Engineer: The target is an Stc1 domain-containing protein from Agaricomycotina: MAELSTSPTTSSSSIELNDALFCHHGREVCSDCQFDGREDNNLVFGFDPSPRDPLNVPDYSLNKEGKYNCKKHGSDTCNLCYNWKKQISKLNKEAKKSGRKDSGSNFF

The starting nanobody, numbered sequentially along its chain, is: QVQLQESGGGLVQAGGSLRLSCAASGNSFLNRPLGWYRQAPGKEREFVAAISYRGYTRYADSVKGRFTISRDNAKNTVYLQMNSLKPEDTAVYYCASLSRKYWGQGTQVTVSS

Predicted complex (target, then binder):
């Protein structure tokens, strides 16, 4: 019989910070984990797929409810530390300026 | 390697319902979103709905409130429940990765008036 964690999700190698998905190291893209959460996060926050750079992740700590508080403000829903929509919008624009293709890649 | 297999299409009267299924194999989609697109004859393929690995959804405006996308990650399967169907919904429906690199073969949905 397989032992289940407190979450029924299929991956114990990923974490969520205010609705954004990261590997257990707290990185959106991680070669060690073979992890790339950019497609899922773009979808969750209302963006088309993009060859953007990874999100900048603030320092965080696990709280007793199994959620991740930003260390600066102690909040698991902090819009200042976990400003994912703002970051994704900025990073999408930067990828476009740099001429990165968002079609024909492994993510499109 | 990834394969996407649609099922559940058919002929239905306007106002009726259908449920499409998309079974994914090849494991590269275990942590990735999947979506539905459709193409009517002579028209470009258009986005219908997408669902993230974690269950967040996005819909085209033309189907909001009528279509529901869901997924069962244990079965690696994504569903599209289509209610209140209109003749304008007639199309081949494709399951696809959001990168649009991987597509199923399509399933025909025909809505008669």
């Amino acid at each position: 019989m397989a032992e289940l964690s407190t979450s029924p999700t299929t991956s114990s190698s990923s974490i969520e910070l205010n609705d954004a998905l990261f590997c257990h190291h707290g990185r959106e893209v991680c070669s060690d984990c073979q992890f790339d959460g950019r497609e899922d996060n773009n979808l969750v926050f209302g963006f088309d797929p993009s060859p953007r750079d990874p999100l900048n992740v603030p320092d965080y700590s696990l709280n007793k409810e199994g959620k991740y508080n930003c260390k600066k403000h102690g909040s698991d829903t902090c819009n200042l530390c976990y400003n994912w929509k703002k970051q994704i919008s900025k990073l999408n624009k930067e990828a476009k300026k740099s001429g990165r293709k968002d079609s024909g890649s492994n993510f499109f | 390697q990834v394969q996407l297999q649609e099922s559940g299409g058919g002929l239905v009267q306007a106002g009726g319902s259908l449920r499409l299924s998309c079974a994914a194999s090849g494991n590269s989609f275990l942590n990735r979103p999947l979506g539905w697109y459709r193409q009517a004859p002579g028209k470009e393929r258009e986005f219908v709905a997408a669902i993230s690995y974690r269950g967040y959804t996005r819909y085209a405006d033309s189907v909001k409130g009528r279509f529901t996308i869901s997924r069962d990650n244990a079965k690696n399967t994504v569903y599209l429940q289509m209610n209140s169907l209109k003749p304008e919904d007639t199309a081949v429906y494709y399951c696809a990765s959001l990168s649009r690199k991987y597509w199923g073969q399509g399933t025909q949905v025909t809505v008669s008036s």

Analyst: All structures and changes in binding here are computed predictions, not measurements.

Engineer: What does Ser52Gly do in the binder's CDR2?

Analyst: It ranks worse, and the starting design stays. Ser52 rests against the target's helical Leu43, whereas the glycine variant has no reliable placement. Removing the side chain may cost packing or loosen the loop.

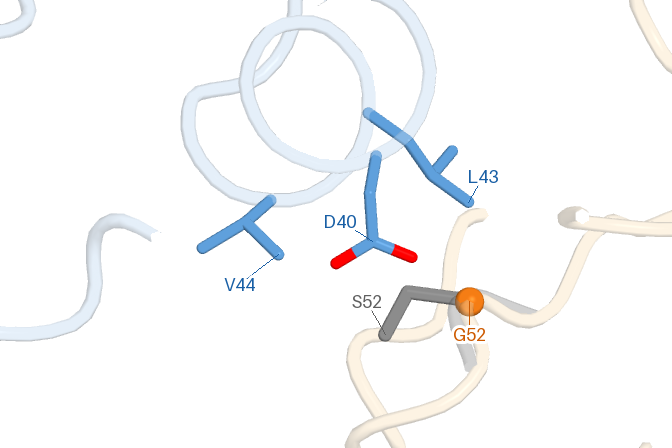
Ser52Gly overlaid on the earlier pose near target Asp40, Leu43 and Val44, with the old side chain gray, the new orange and target residues blue. Dashes in these pictures mark polar contacts in a single prediction; some don't hold up in repeat predictions, and the text doesn't count them.

Engineer: And Ile51Phe, next door?

Analyst: The ranking is about the same, so it is not kept. Either side chain only grazes target Leu43. The pose shifts: binder Phe47 meets target Asp48 and Pro49, and Ser52 hydrogen-bonds to target Asp40, while Pro33 loses contact with that aspartate.

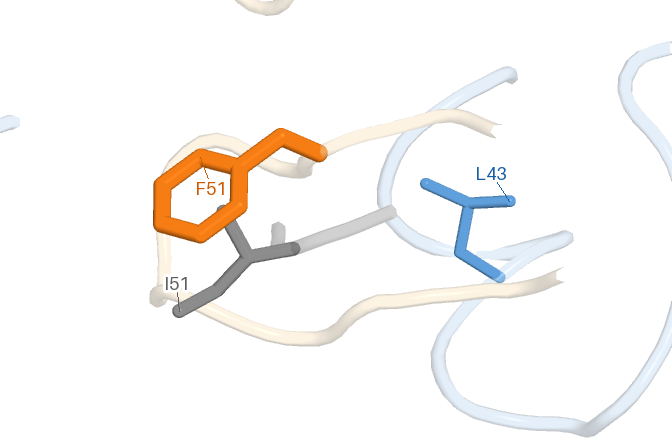
Ile51Phe beside target Leu43.

Engineer: What about Pro33Lys in CDR1?

Analyst: Predicted affinity falls. Pro33 lies against target Glu39 and Asp40, so a positive charge might seem suitable, but the variant cannot be placed with confidence. Lysine may be too long for this spot, and proline stays.

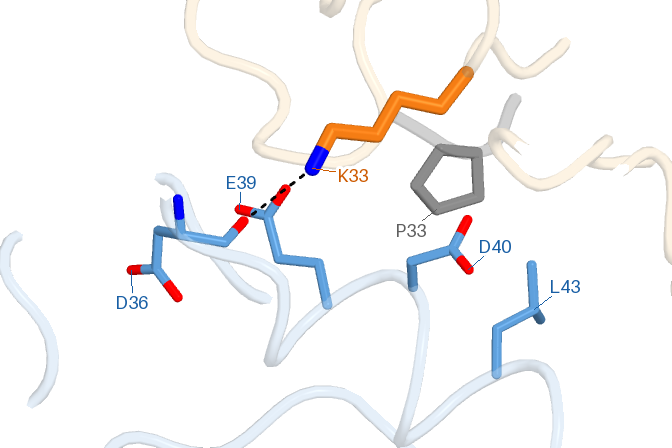
Pro33Lys with target Asp36, Glu39, Asp40 and Leu43.

Engineer: How does Arg54Trp fare in CDR2?

Analyst: It ranks worse and is dropped. Arg54 forms salt bridges with target Glu16 and Asp40, hydrogen-bonds to Asn41 and the Asp19 backbone, and leans on Leu21. The tryptophan variant has no dependable pose, plausibly because an uncharged ring cannot replace that polar network.

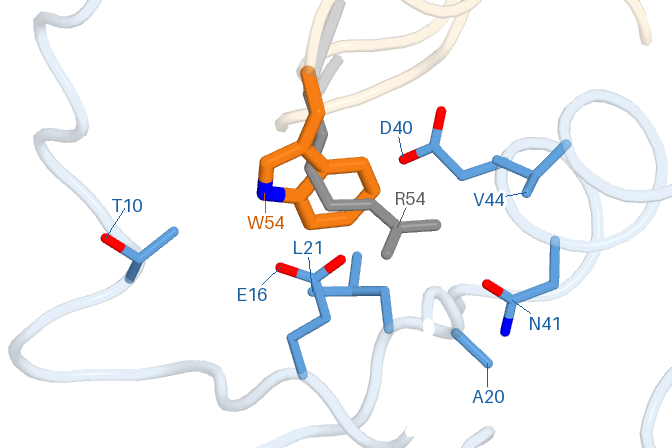
Arg54Trp among target Glu16, Leu21, Asp40 and Asn41.

Engineer: Suppose we combine Tyr53Phe+Arg54Tyr?

Analyst: The pair ranks worse, so neither is kept. Tyr53 hydrogen-bonds to target Asp40 through its backbone, which phenylalanine could also do, while Arg54's charge is removed. I suspect the latter, but the pose is uncertain and this step cannot separate them.

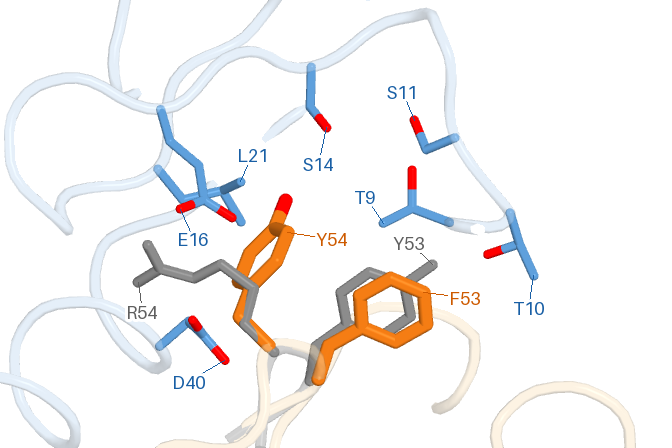
Tyr53Phe+Arg54Tyr overlaid on the earlier pose near target Ser14, Glu16, Leu21 and Asp40.

Engineer: What happens with Ser99Thr in CDR3?

Analyst: Predicted affinity holds steady. Serine brushes target Glu39, Ser105 and Asn106, while threonine, with its extra methyl group, settles against Glu39. That closer contact brings no evident benefit, so serine stays.

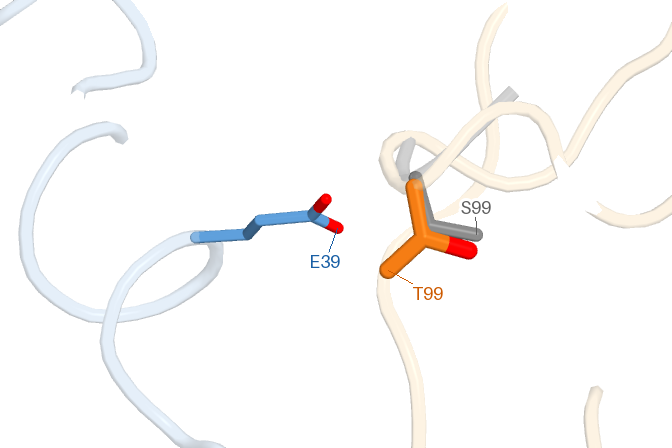
Ser99Thr beside target Glu39, with the old binder overlaid on the new pose.

Engineer: And Pro33Val+Arg100Gly?

Analyst: They rank about level and are not carried forward. Valine keeps proline's contacts with target Glu39 and Asp40 and adds Leu43, but binder Ala50, Ser52 and Leu98 lose their hold on that leucine. Position 100, in CDR3, has no consistent target contact either way. Position 33 seems to tolerate a compact nonpolar residue.

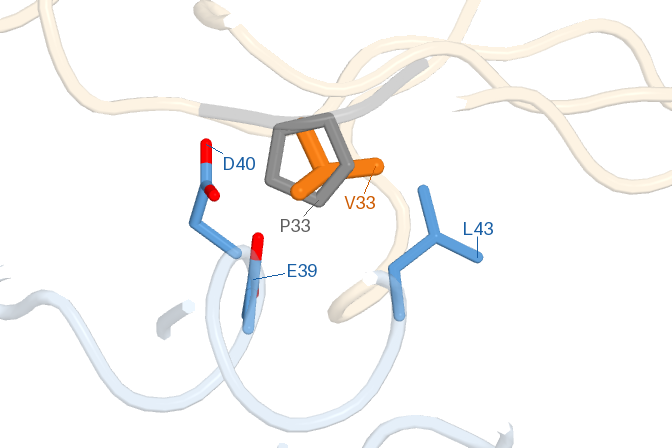
Pro33Val with target Glu39, Asp40 and Leu43.

Engineer: What does Asn31Tyr do in CDR1?

Analyst: Predicted affinity rises, making this the best design so far. Asparagine only skims target Ser11. Tyrosine hydrogen-bonds to Ser13 and packs against Ser14 and Phe35, and binder Tyr37 also picks up target Phe107. A ring with a hydroxyl probably suits this mix of polar and aromatic surface.

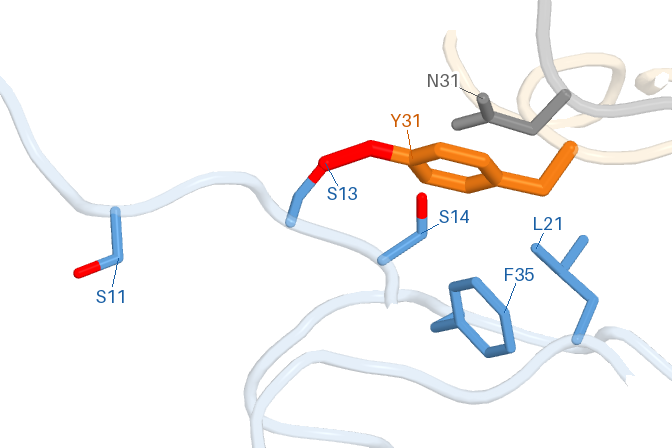
Asn31Tyr with target Ser11, Ser13, Ser14, Leu21 and Phe35.

Engineer: On that design, what about Arg54Tyr alone?

Analyst: It ranks far worse, and arginine stays. In place of the salt bridges to target Glu16 and Asp40 and the surrounding hydrogen bonds, there is no trustworthy pose. This substitution is damaging even with Tyr53 intact, probably because the acidic site needs a positive partner.

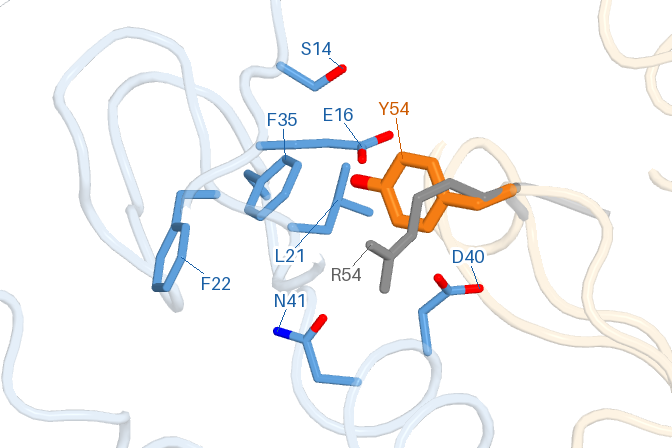
Arg54Tyr overlaid on the earlier pose near target Glu16, Leu21, Asp40 and Asn41.

Engineer: How about Lys101Thr in CDR3?

Analyst: The ranking hardly moves, so lysine remains. Neither residue makes lasting contact with the target, which likely explains it. Arg54 loses its contact with target Ala20 at no apparent cost.

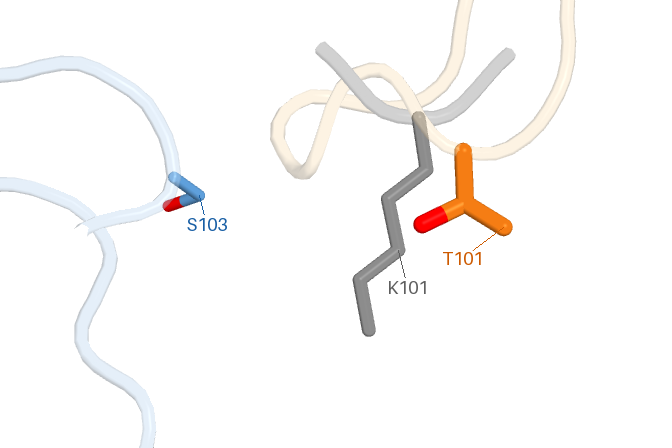
Lys101Thr with target Ser103.

Engineer: And Leu98Tyr, in the same loop?

Analyst: It ranks better and joins Tyr31 in the best design so far. Leucine packs only against target Leu43. Tyrosine keeps that, reaches Asp48 and Pro49, and hydrogen-bonds to the target's Phe47 backbone, so it seems to span the helix and the following loop.

The pose also shifts. Binder Arg32 meets target Phe108, and Ser99's backbone bonds to target Glu39, while binder Tyr37, Phe47 and Arg54 lose contact with target Phe107, Phe108 and Ala20, respectively.

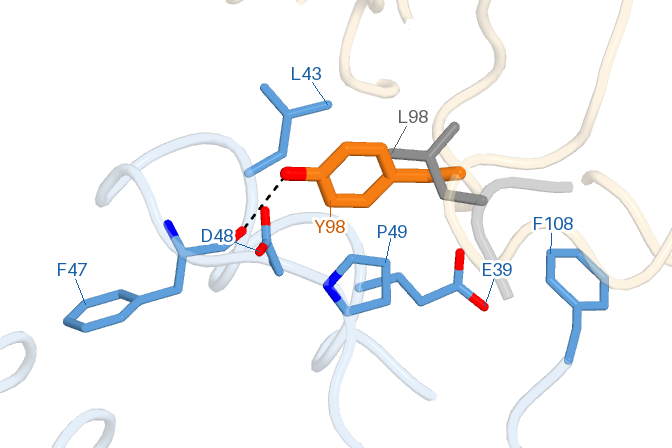
Leu98Tyr with target Leu43, Phe47, Asp48 and Pro49.

Engineer: What if we follow with Tyr98Arg?

Analyst: Predicted affinity falls, so tyrosine stays. Arginine retains target Leu43, Pro49 and the bond to the target's Phe47 backbone, but loses Asp48 despite their opposite charges. The pose moves, undoing the new Arg32 and Ser99 contacts, while binder Tyr37 gains target Phe108. The hydrogen bond alone seems insufficient, and the ring's shape probably matters.

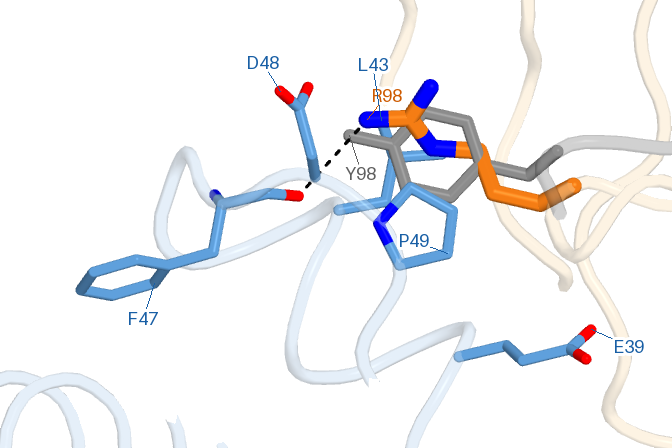
Tyr98Arg with target Leu43, Phe47, Asp48 and Pro49.

Engineer: Back in CDR2, what does Ser52Tyr do?

Analyst: It ranks far worse and is discarded. Serine fits against target Leu43, while the tyrosine variant has no convincing placement. Taken with glycine, this suggests a tight space that favors a small side chain over either a bulky one or none.

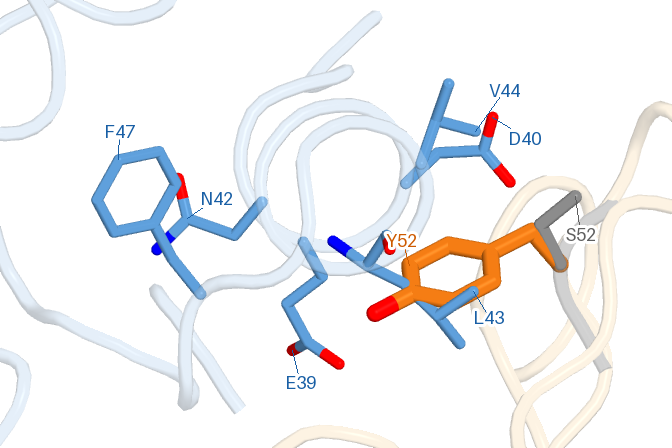
Ser52Tyr overlaid on the earlier pose near target Glu39, Asp40, Leu43 and Val44.

Engineer: What about Tyr56His+Ser99Asp, in CDR2 and CDR3?

Analyst: Predicted affinity rises sharply, and both enter the best design so far. Histidine lies against target Val44, as tyrosine does. Aspartate still packs on target Glu39 but gives up serine's backbone hydrogen bond to it and the contact with target Phe107. The pose shifts, yet these contacts do not explain the gain, especially with one acid beside another. Neither substitution can be credited alone.

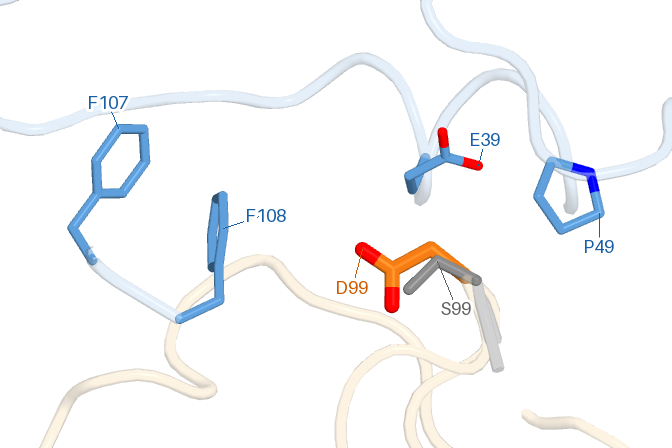
Ser99Asp with target Glu39, Pro49, Phe107 and Phe108.

Engineer: How does Tyr31Lys fare?

Analyst: It ranks worse, so Tyr31 stays. Here tyrosine hydrogen-bonds to the target's Ser12 backbone and covers Ser14, Leu21 and Phe35. Lysine, like asparagine, merely grazes Ser11. Binder Arg32 gains a salt bridge to target Glu39, and Tyr98 gains packing and a backbone hydrogen bond there, but these apparently cannot make up for the ring.

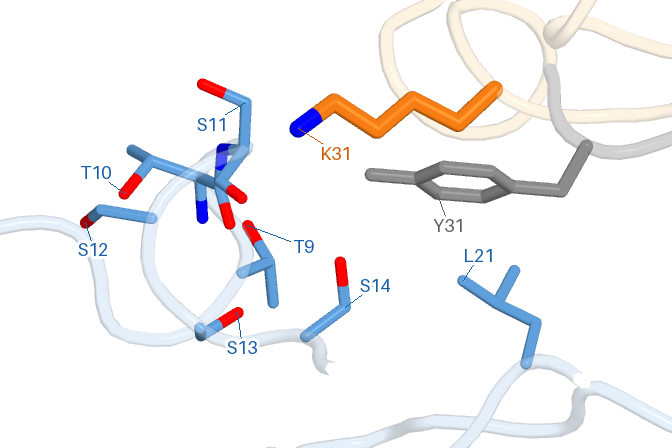
Tyr31Lys with target Ser11, Ser12, Ser14 and Leu21.

Engineer: And Arg54Ala?

Analyst: Predicted affinity falls, and arginine is retained. Alanine scarcely reaches target Glu16 and Asp40, losing the salt bridges, the hydrogen bonds and the packing on Leu21 and Val44. Since small and bulky replacements both rank lower, arginine's charge and reach are likely what count.

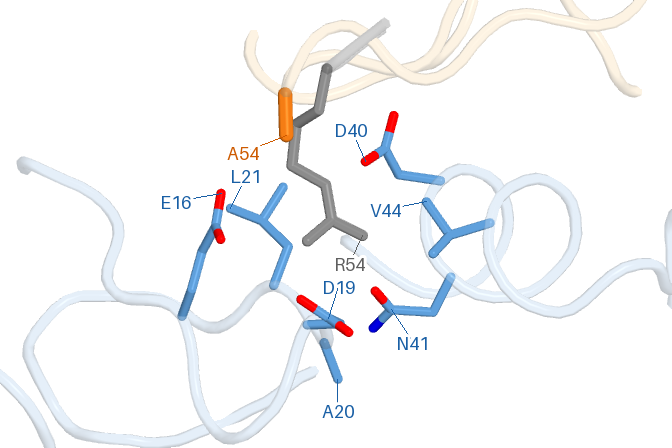
Arg54Ala among target Glu16, Asp19, Leu21, Asp40, Asn41 and Val44.

Engineer: Which design is best overall?

Analyst: The one with Asn31Tyr+Tyr56His+Leu98Tyr+Ser99Asp. It ranks far better than the start, and its interface is predicted with moderate confidence.

Its sequence is: QVQLQESGGGLVQAGGSLRLSCAASGNSFLYRPLGWYRQAPGKEREFVAAISYRGHTRYADSVKGRFTISRDNAKNTVYLQMNSLKPEDTAVYYCASYDRKYWGQGTQVTVSS

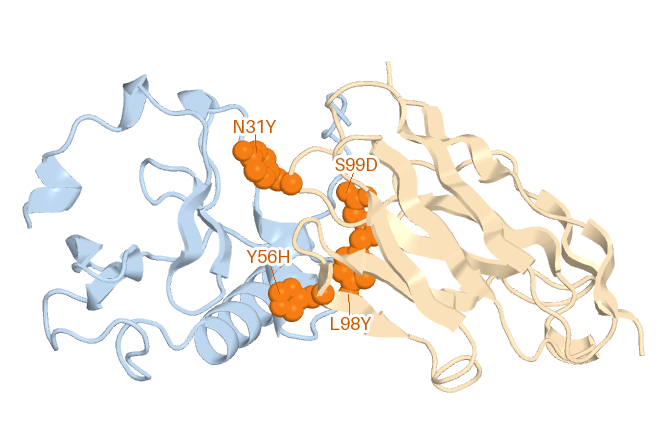
The whole final complex, with the target pale blue, the binder pale orange and side chains that differ from the start as orange spheres.

Engineer: So what does this target want from a binder?

Analyst: The predictions favor arginine at binder position 54, bridging target Glu16 and Asp40, with tyrosines at 31 and 98. Tyr31 covers target Ser14, Leu21 and Phe35, while Tyr98 spans target Leu43 and Pro49, and each hydrogen-bonds to the target's backbone. Against the target's helix, they favor compact residues: serine at 52, and proline or perhaps valine at 33. Binder Tyr53's backbone bond to target Asp40 and Arg58's salt bridge to target Asp48 persist, though neither is tested alone. His56 and Asp99 are favored as a pair.

The predictions argue against replacing Arg54, putting glycine or a bulky ring at 52, or adding positive charge at 31, 33 or 98, even though this face of the target is acidic.